# Nanobody substitutions against a Lachnospiraceae acylphosphatase

The nanobody covered a surface of Lachnospiraceae acylphosphatase where a β-strand, with accessible backbone groups and a tryptophan side chain, ran beside a helix. All structures and binding effects described here were predicted by computation, not measured in the laboratory.

Target sequence: MANRKLIRQHMKITGRVQGVGFRYRARYAASNLGVTGWVKNEWDGSVALEAQGTIDQIDQMLKLINQSPYIQITWIDRKEVEISTCDTDFHIR

Starting nanobody: QLQLVESGGGLVQAGGSMRLSCAASRNIAGLTLGWHRQAPGKQRELVAKIYRTGPSAADSVKGRFTISRDNTKNTVYLQMNSLKVEDTAVYYCAAFNSATLDYYWGQGTQVTVSS

In silico complex, binder last:
């Protein structure tokens, strides 16, 4: 009930997160949970992840990604951003 | 459950220095530690963090603020130099567990920078 509000978060994800299947796991998790947005590798070795859904959906998406033995997330900087009324799927960028 | 308690905040003149401390209730080795701040009417923002890749600081405080940790005392510090009025905020200590993705937050300490 309390977590049914649609939100959008921009996340900067730091760690061993590039070249380890992160973006593919993010797309798979988003499809299963109904999360929309995008994921992108950054030049500094971090991953940018923008996700729209309920807070529970976004948190579960992160947990599914973190199940990989090849991924090590050491920090997530999260902030809320404006929702997109036109967002329909989840893209790898 | 990890508890974090901040101290060291207060009133300081612009251009001055202040050191914040964050005492943890148990071992902090292996955790990523950070400081966030929230000014009135703004979202909470990351100020600095520290893990095995070394400390990093947000662009707005780069060169002025330094994060450090003492694992033997289970304490993390934020040294703030060349303080500006815009640094006025509640400062929160945070810890991140990479295995669970859990964050642990302190109650916050007020820092007020007067001109």
């Amino acid at each position: 009930m309390a977590n049914r509000k649609l939100i959008r978060q921009h996340m900067k994800i730091t760690g061993r997160v590039q070249g380890v299947g992160f973006r593919y796991r993010a797309r798979y998790a988003a499809s299963n949970l109904g999360v929309t947005g995008w994921v992108k590798n950054e030049w500094d070795g971090s991953v940018a992840l923008e996700a729209q859904g309920t807070i529970d959906q976004i948190d579960q998406m992160l947990k599914l990604i973190n199940q990989s033995p090849y991924i090590q997330i050491t920090w997530i900087d999260r902030k809320e951003v404006e929702i997109s009324t036109c967002d329909t799927d989840f893209h790898i960028r | 459950q990890l508890q974090l308690v901040e101290s060291g905040g207060g009133l300081v003149q612009a251009g001055g220095s202040m050191r914040l401390s964050c005492a943890a209730s148990r071992n902090i080795a292996g955790l990523t530690l950070g400081w966030h701040r929230q000014a009135p009417g703004k979202q909470r923002e990351l100020v600095a963090k520290i893990y095995r890749t070394g400390p990093s600081a947000a662009d707005s405080v780069k060169g002025r603020f330094t994060i450090s940790r003492d694992n033997t005392k289970n304490t993390v510090y934020l040294q703030m130099n060349s303080l500006k009025v815009e640094d006025t905020a509640v400062y929160y200590c945070a810890a991140f567990n990479s295995a669970t993705l859990d964050y642990y937050w302190g109650q916050g300490t007020q820092v007020t920078v007067s001109s």

Numbering runs sequentially along each chain and follows no antibody scheme. At the start, target W75 lay against binder T32 in CDR1, framework H36 and L46, K49 in CDR2, and F96 and Y103 in CDR3. Binder S98, A99 and L101 reached the helix at target N66. In each round, a script made substitutions in the current lead, the best design up to that point.

## CDR3 along the strand

Round 1 combined F96N and Y103L, and predicted binding was greatly reduced. Both binder rings had rested on target W75, with F96 also covering I73, T74 and I76. The variant could not be placed reliably, perhaps because too much nonpolar cover had been taken from the strand.

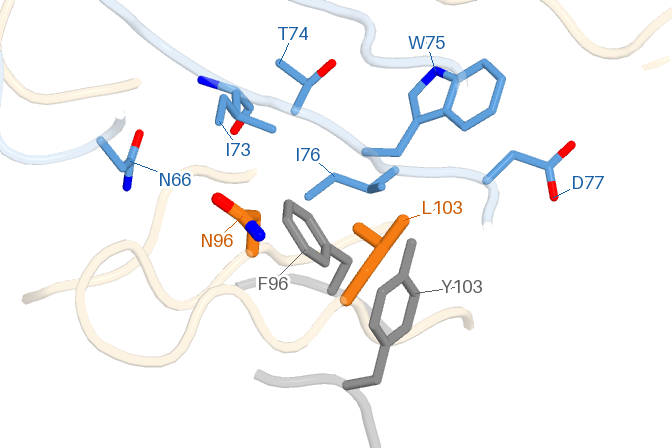
F96N and Y103L near target I73 through D77, with old side chains in gray, new ones in orange and target residues in blue. Dashes in these pictures mark polar contacts in a single prediction; only those that persist from model to model count as bonds in the text.

Round 2 introduced S98P and Y103E, which were expected to enhance affinity. Binder P98 kept serine's backbone hydrogen bond to target N66. E103 exchanged tyrosine's contacts with target W75 and the I76 backbone for a salt bridge to R78. Either the charge pairing or a stiffer loop could have helped, and both substitutions were carried forward.

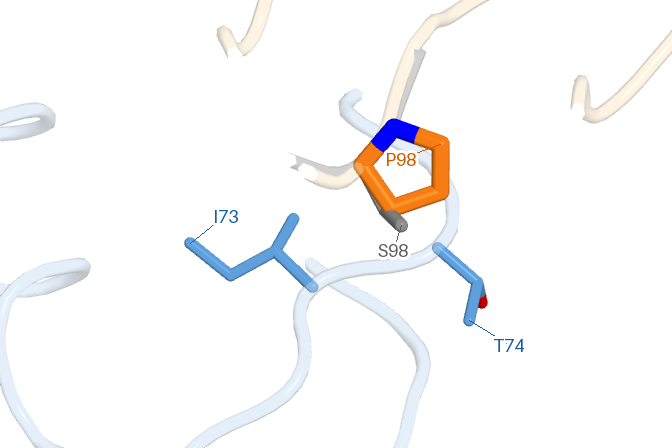
S98P beside target I73 and T74.

In round 3, R52K and F96L together outperformed the current lead in silico. Neither residue at binder position 52 made a lasting target contact. L96 still lay against target T74 and W75 but no longer reached I73 or I76, so fit may have mattered more than breadth of contact. This variant became the current lead.

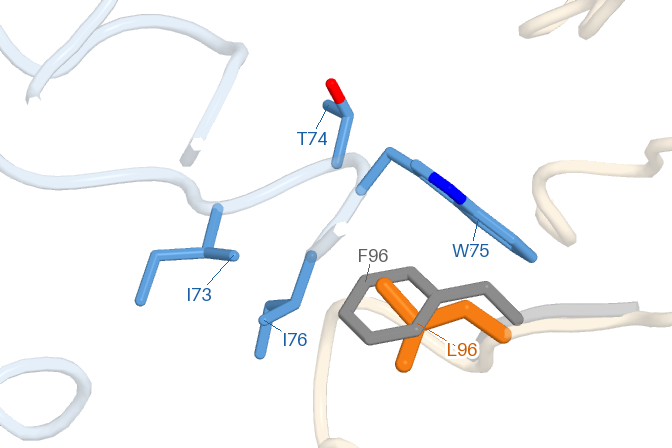
F96L against target I73, T74, W75 and I76.

## The strand backbone and the adjoining helix

Round 4 paired T32L with P98W, and computed binding went down sharply. Binder T32 had hydrogen-bonded to the backbone of target T74 while touching T74 and W75, and P98 had bonded through its backbone to target N66. No dependable complex emerged. Leucine's lack of a hydroxyl and tryptophan's bulk were both plausible causes.

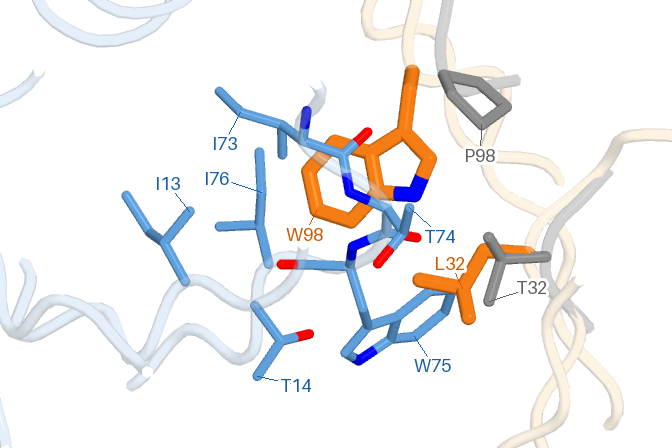
T32L and P98W laid onto the earlier design's pose, near target T14, T74 and W75.

Round 5, A94G with L101D, was predicted to destabilize the complex severely. Binder A94 had touched target W75, and L101 had nestled among target L62, K63, N66 and I73. The new binding geometry was uncertain, but aspartate would bring a charge into a partly nonpolar patch, and glycine would remove a methyl group from beside the tryptophan.

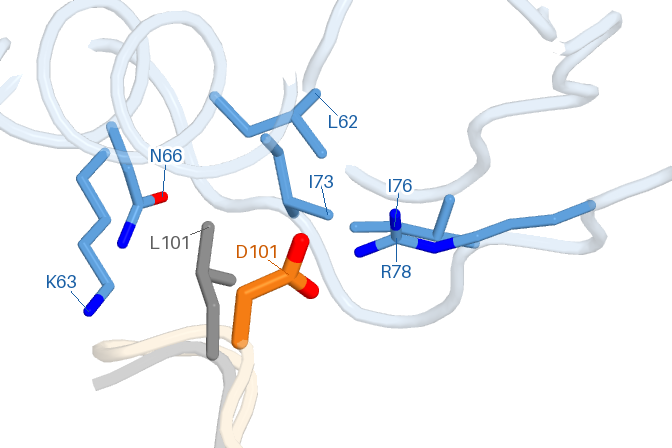
L101D superimposed on the earlier design's pose, with target L62, K63, N66 and I73.

## CDR2 at the strand and CDR3 at the helix

With Y51N and A94D in round 6, predicted binding was much reduced. Binder Y51 had hydrogen-bonded to target Q72 and leaned on T74. The variant had no trustworthy placement. Asparagine may have been too short to replace the ring, or a carboxylate too costly to bury beside target W75.

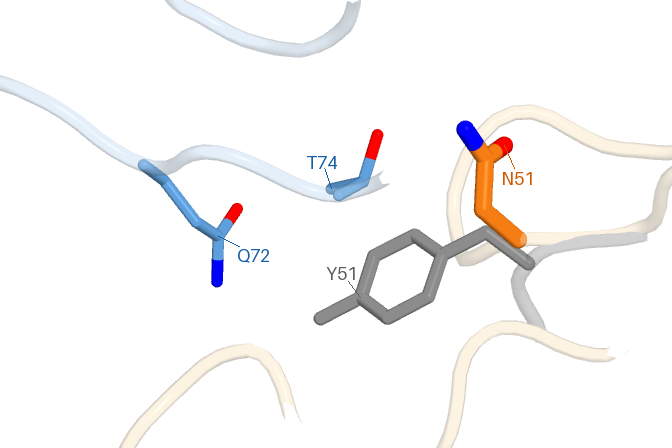
Y51N laid onto the earlier design's pose, beside target Q72 and T74.

Round 7 tested P98N and L101V, which underperformed in silico by a wide margin. Binder N98 bonded to the backbone of target I73 and T74, replacing proline's link to N66. Of leucine's partners, V101 kept only target N66. A backbone hydrogen bond from binder A99 to target N66 and a salt bridge from binder D102 to target K63 appeared, but evidently did not compensate.

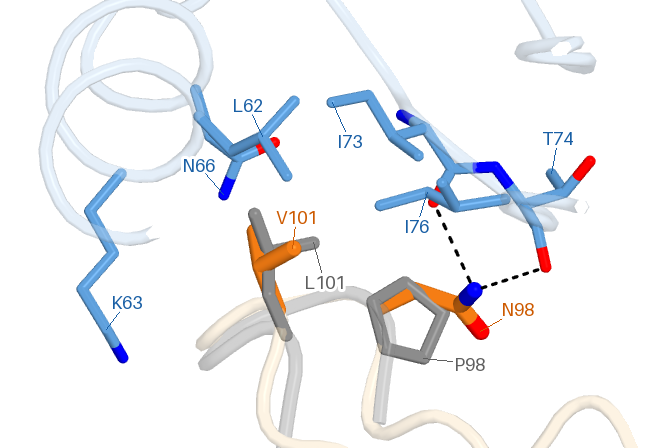
P98N and L101V among target L62, K63, N66, I73 and T74.

Round 8 combined Y51T with L101V, and predicted binding was essentially unchanged. Binder T51 only grazed target T74 and lost the bond to Q72, while V101 again touched only N66. New contacts may have offset this: binder K52 hydrogen-bonded to target Q72, P98 leaned on that same residue, and L96 reached target I76. Valine's tolerance here cast suspicion on P98N in round 7. The current lead was retained.

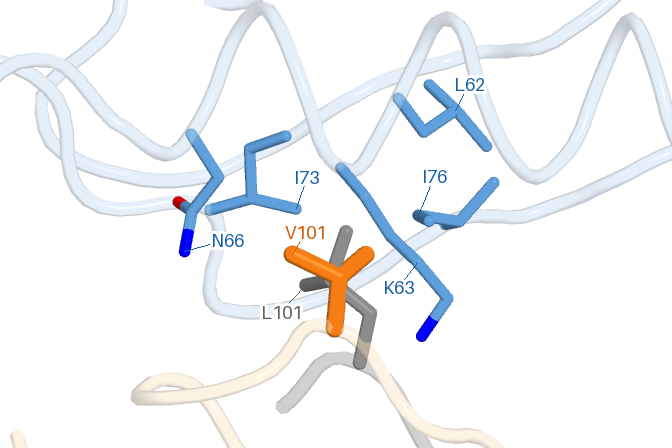
L101V facing target L62, K63, N66 and I73.

## Around target T74 and W75

In round 9, A94F and L96V were expected to reduce affinity greatly. Binder A94 and L96 had both touched target W75, with L96 also meeting T74. Modelling settled on no convincing arrangement. Phenylalanine may have crowded the tryptophan, or the shorter valine may have failed to reach it.

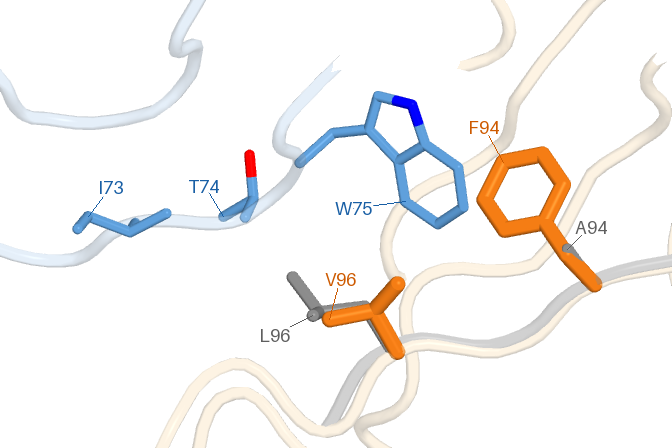
A94F and L96V overlaid on the earlier design's pose, with target I73, T74 and W75.

Round 10 brought T32R and L96S, and computed binding went down steeply. Both original binder residues had sat against target T74 and W75, and their replacements' contacts could not be assigned with confidence. A long, charged arginine probably fitted threonine's space poorly, while serine offered little nonpolar surface.

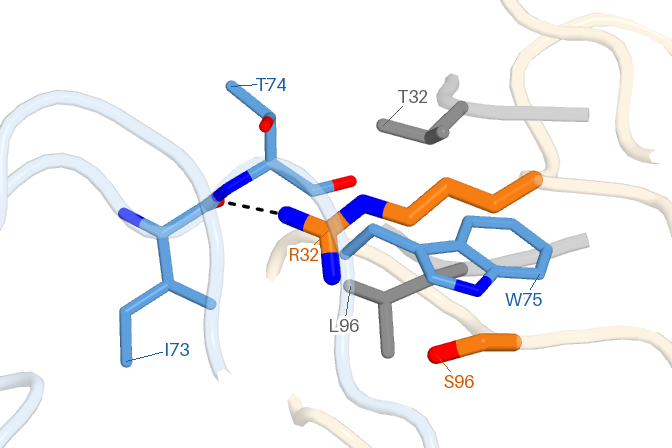
T32R and L96S beside target I73, T74 and W75.

The round 11 pair, T32V and P98E, was predicted to destabilize the complex strongly. Valine resembled threonine in shape but lacked a hydroxyl to offer the backbone of target T74. Glutamate removed proline's constraint where the binder loop had met target N66. Without a reliable structure or separate substitutions, neither could be singled out.

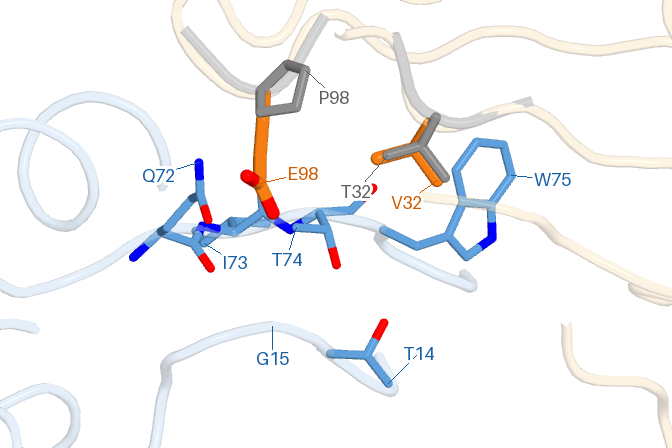
T32V and P98E laid onto the earlier design's pose, near target Q72 through W75.

Round 12 made only L96T, and predicted binding was greatly reduced. Leucine had covered target T74 and W75, whereas the threonine variant found no well-defined position. This suggested that a short, polar, β-branched side chain could not supply the packing needed at binder position 96.

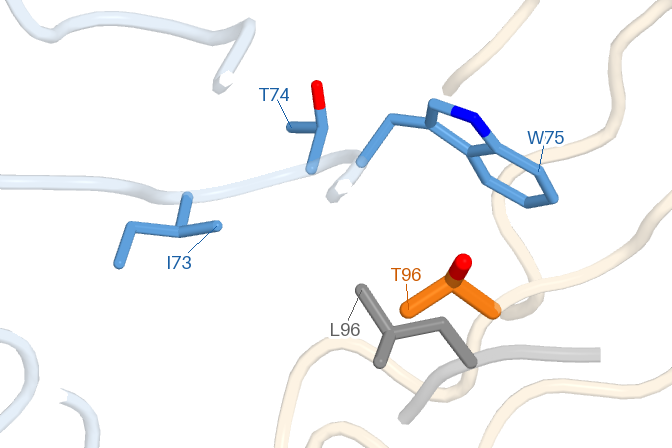
L96T next to target I73, T74 and W75.

## The CDR2 periphery and the tryptophan's neighbours

Round 13 made the single substitution G54I, and computed binding went up. Neither glycine nor isoleucine at this CDR2 position touched the target consistently, so the contacts did not explain the gain. I54 was carried forward in the current lead.

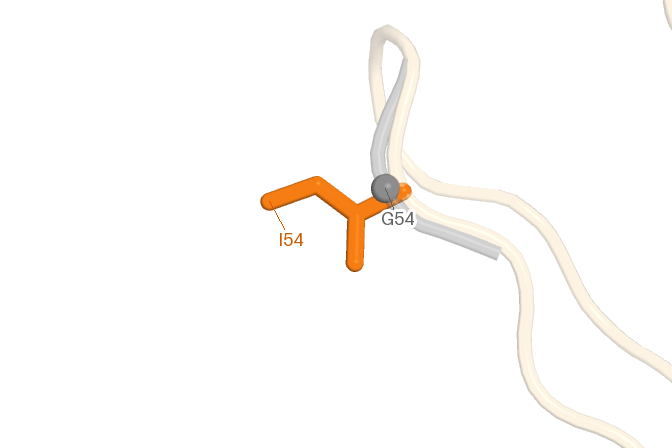
G54I on the binder, with no target residue close enough to be drawn.

Round 14, the reversion L96F, underperformed in silico. Phenylalanine regained target I73 and I76, but binder L46 and A94 lost contact with target W75, and binder Q43 lost its hydrogen bond to the backbone of target E80. The larger ring may have shifted the nanobody at the expense of these contacts. L96 stayed.

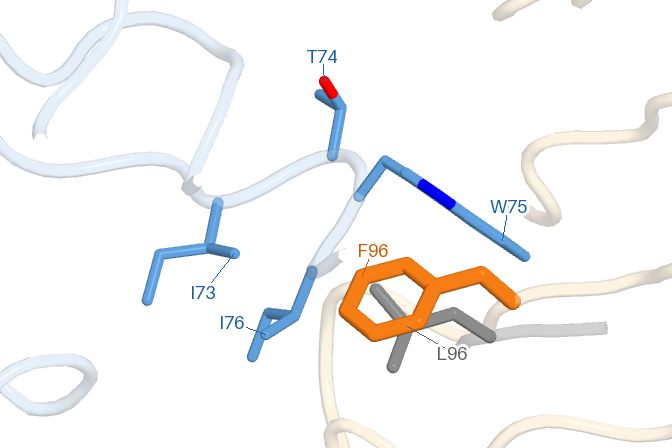
L96F against target I73, T74, W75 and I76.

In round 15, K49L and L101Y were expected to reduce affinity substantially. Binder K49 had flanked target W75, and L101 had fitted between the target helix and I73. The complex could not be modelled with confidence. Tyrosine may have been too large for that space, or branched leucine a poor substitute for lysine's long, flexible chain.

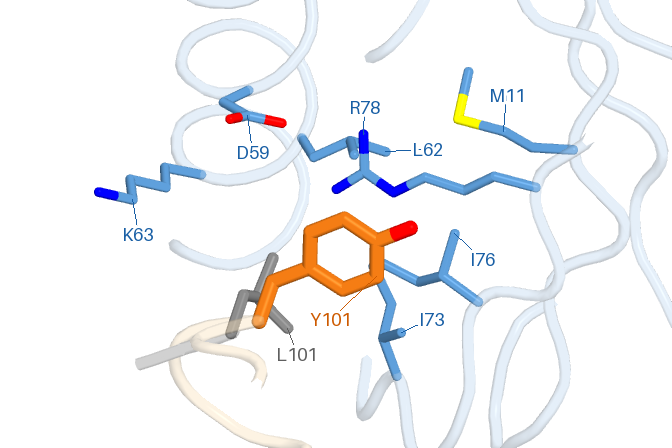
L101Y superimposed on the earlier design's pose, near target D59, L62, K63 and I73.

## Loop contacts at target N66, Q72 and T74

Round 16 tested Y51L alone, and computed binding went down a long way. Binder L51 still touched target T74 but could not hydrogen-bond to Q72. Threonine had also lost that bond in round 8, but there binder K52 took it over. No such replacement appeared here, which may account for the difference.

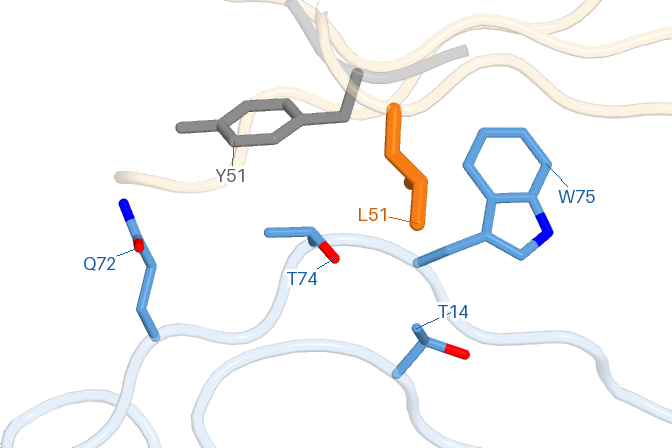
Y51L near target T14, Q72, T74 and W75.

Round 17, P98W by itself, was predicted to destabilize the complex greatly. Proline's backbone had bonded to target N66, and the variant yielded no credible binding geometry. Serine had supported the same bond, so added bulk seemed a likelier cause than lost rigidity alone.

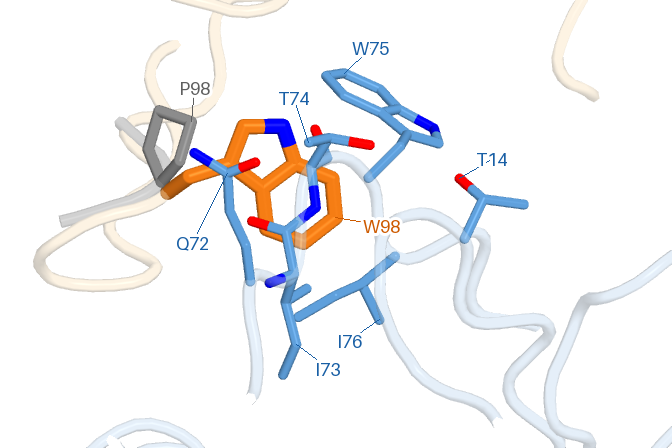
P98W laid onto the earlier design's pose, near target T14, Q72, I73 and T74.

With T32D in round 18, predicted binding was sharply reduced. Threonine had both hydrogen-bonded to the backbone of target T74 and nestled against T74 and W75. The variant's placement was unresolved, but a carboxylate, unable to donate a hydrogen bond and costly to bury, plausibly suited neither role.

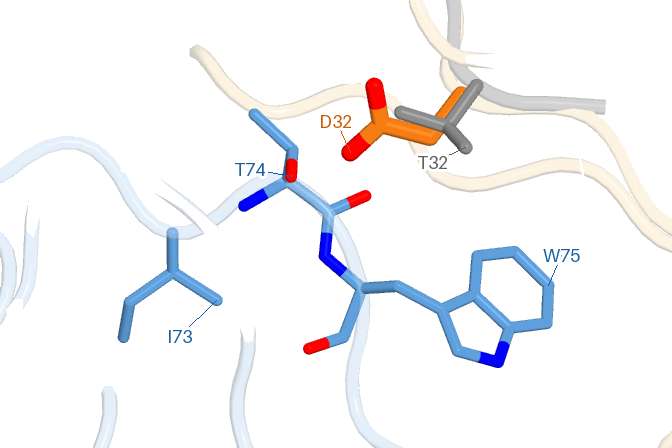
T32D overlaid on the earlier design's pose, beside target I73, T74 and W75.

## The whole interface

The best design was the one from round 13, carrying R52K, G54I, F96L, S98P and Y103E. It far outperformed the starting nanobody in silico, and its interface was predicted with confidence.

Final nanobody: QLQLVESGGGLVQAGGSMRLSCAASRNIAGLTLGWHRQAPGKQRELVAKIYKTIPSAADSVKGRFTISRDNTKNTVYLQMNSLKVEDTAVYYCAALNPATLDEYWGQGTQVTVSS

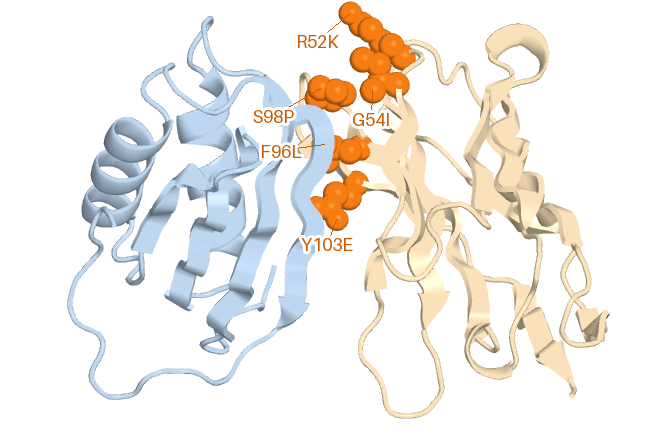
The whole final complex, with the target in pale blue, the binder in pale orange and side chains that differ from the start as orange spheres.

The predictions favored a binder that surrounded target W75 with T32, H36, L46, K49, A94 and L96. Position 96 was best served by a medium-sized nonpolar side chain, with leucine ahead of phenylalanine and far ahead of threonine. Position 32 appeared to need threonine's compact shape and hydroxyl. Alanine remained the safest choice at 94, although its alternatives were tested only in pairs.

Along the strand, the favored design matched binder Y51 to target Q72, an acidic E103 to target R78, and Q43 to the backbone of target E80. At the helix, the predictions preferred a compact residue such as proline at binder position 98 and an aliphatic one at 101. They also favored I54, for no reason apparent from the contacts.

They argued against aspartate at binder position 32, tryptophan at 98, and giving up the bond to target Q72 without a replacement. Paired substitutions also cautioned, less directly, against charge or large rings at binder positions 94 and 101.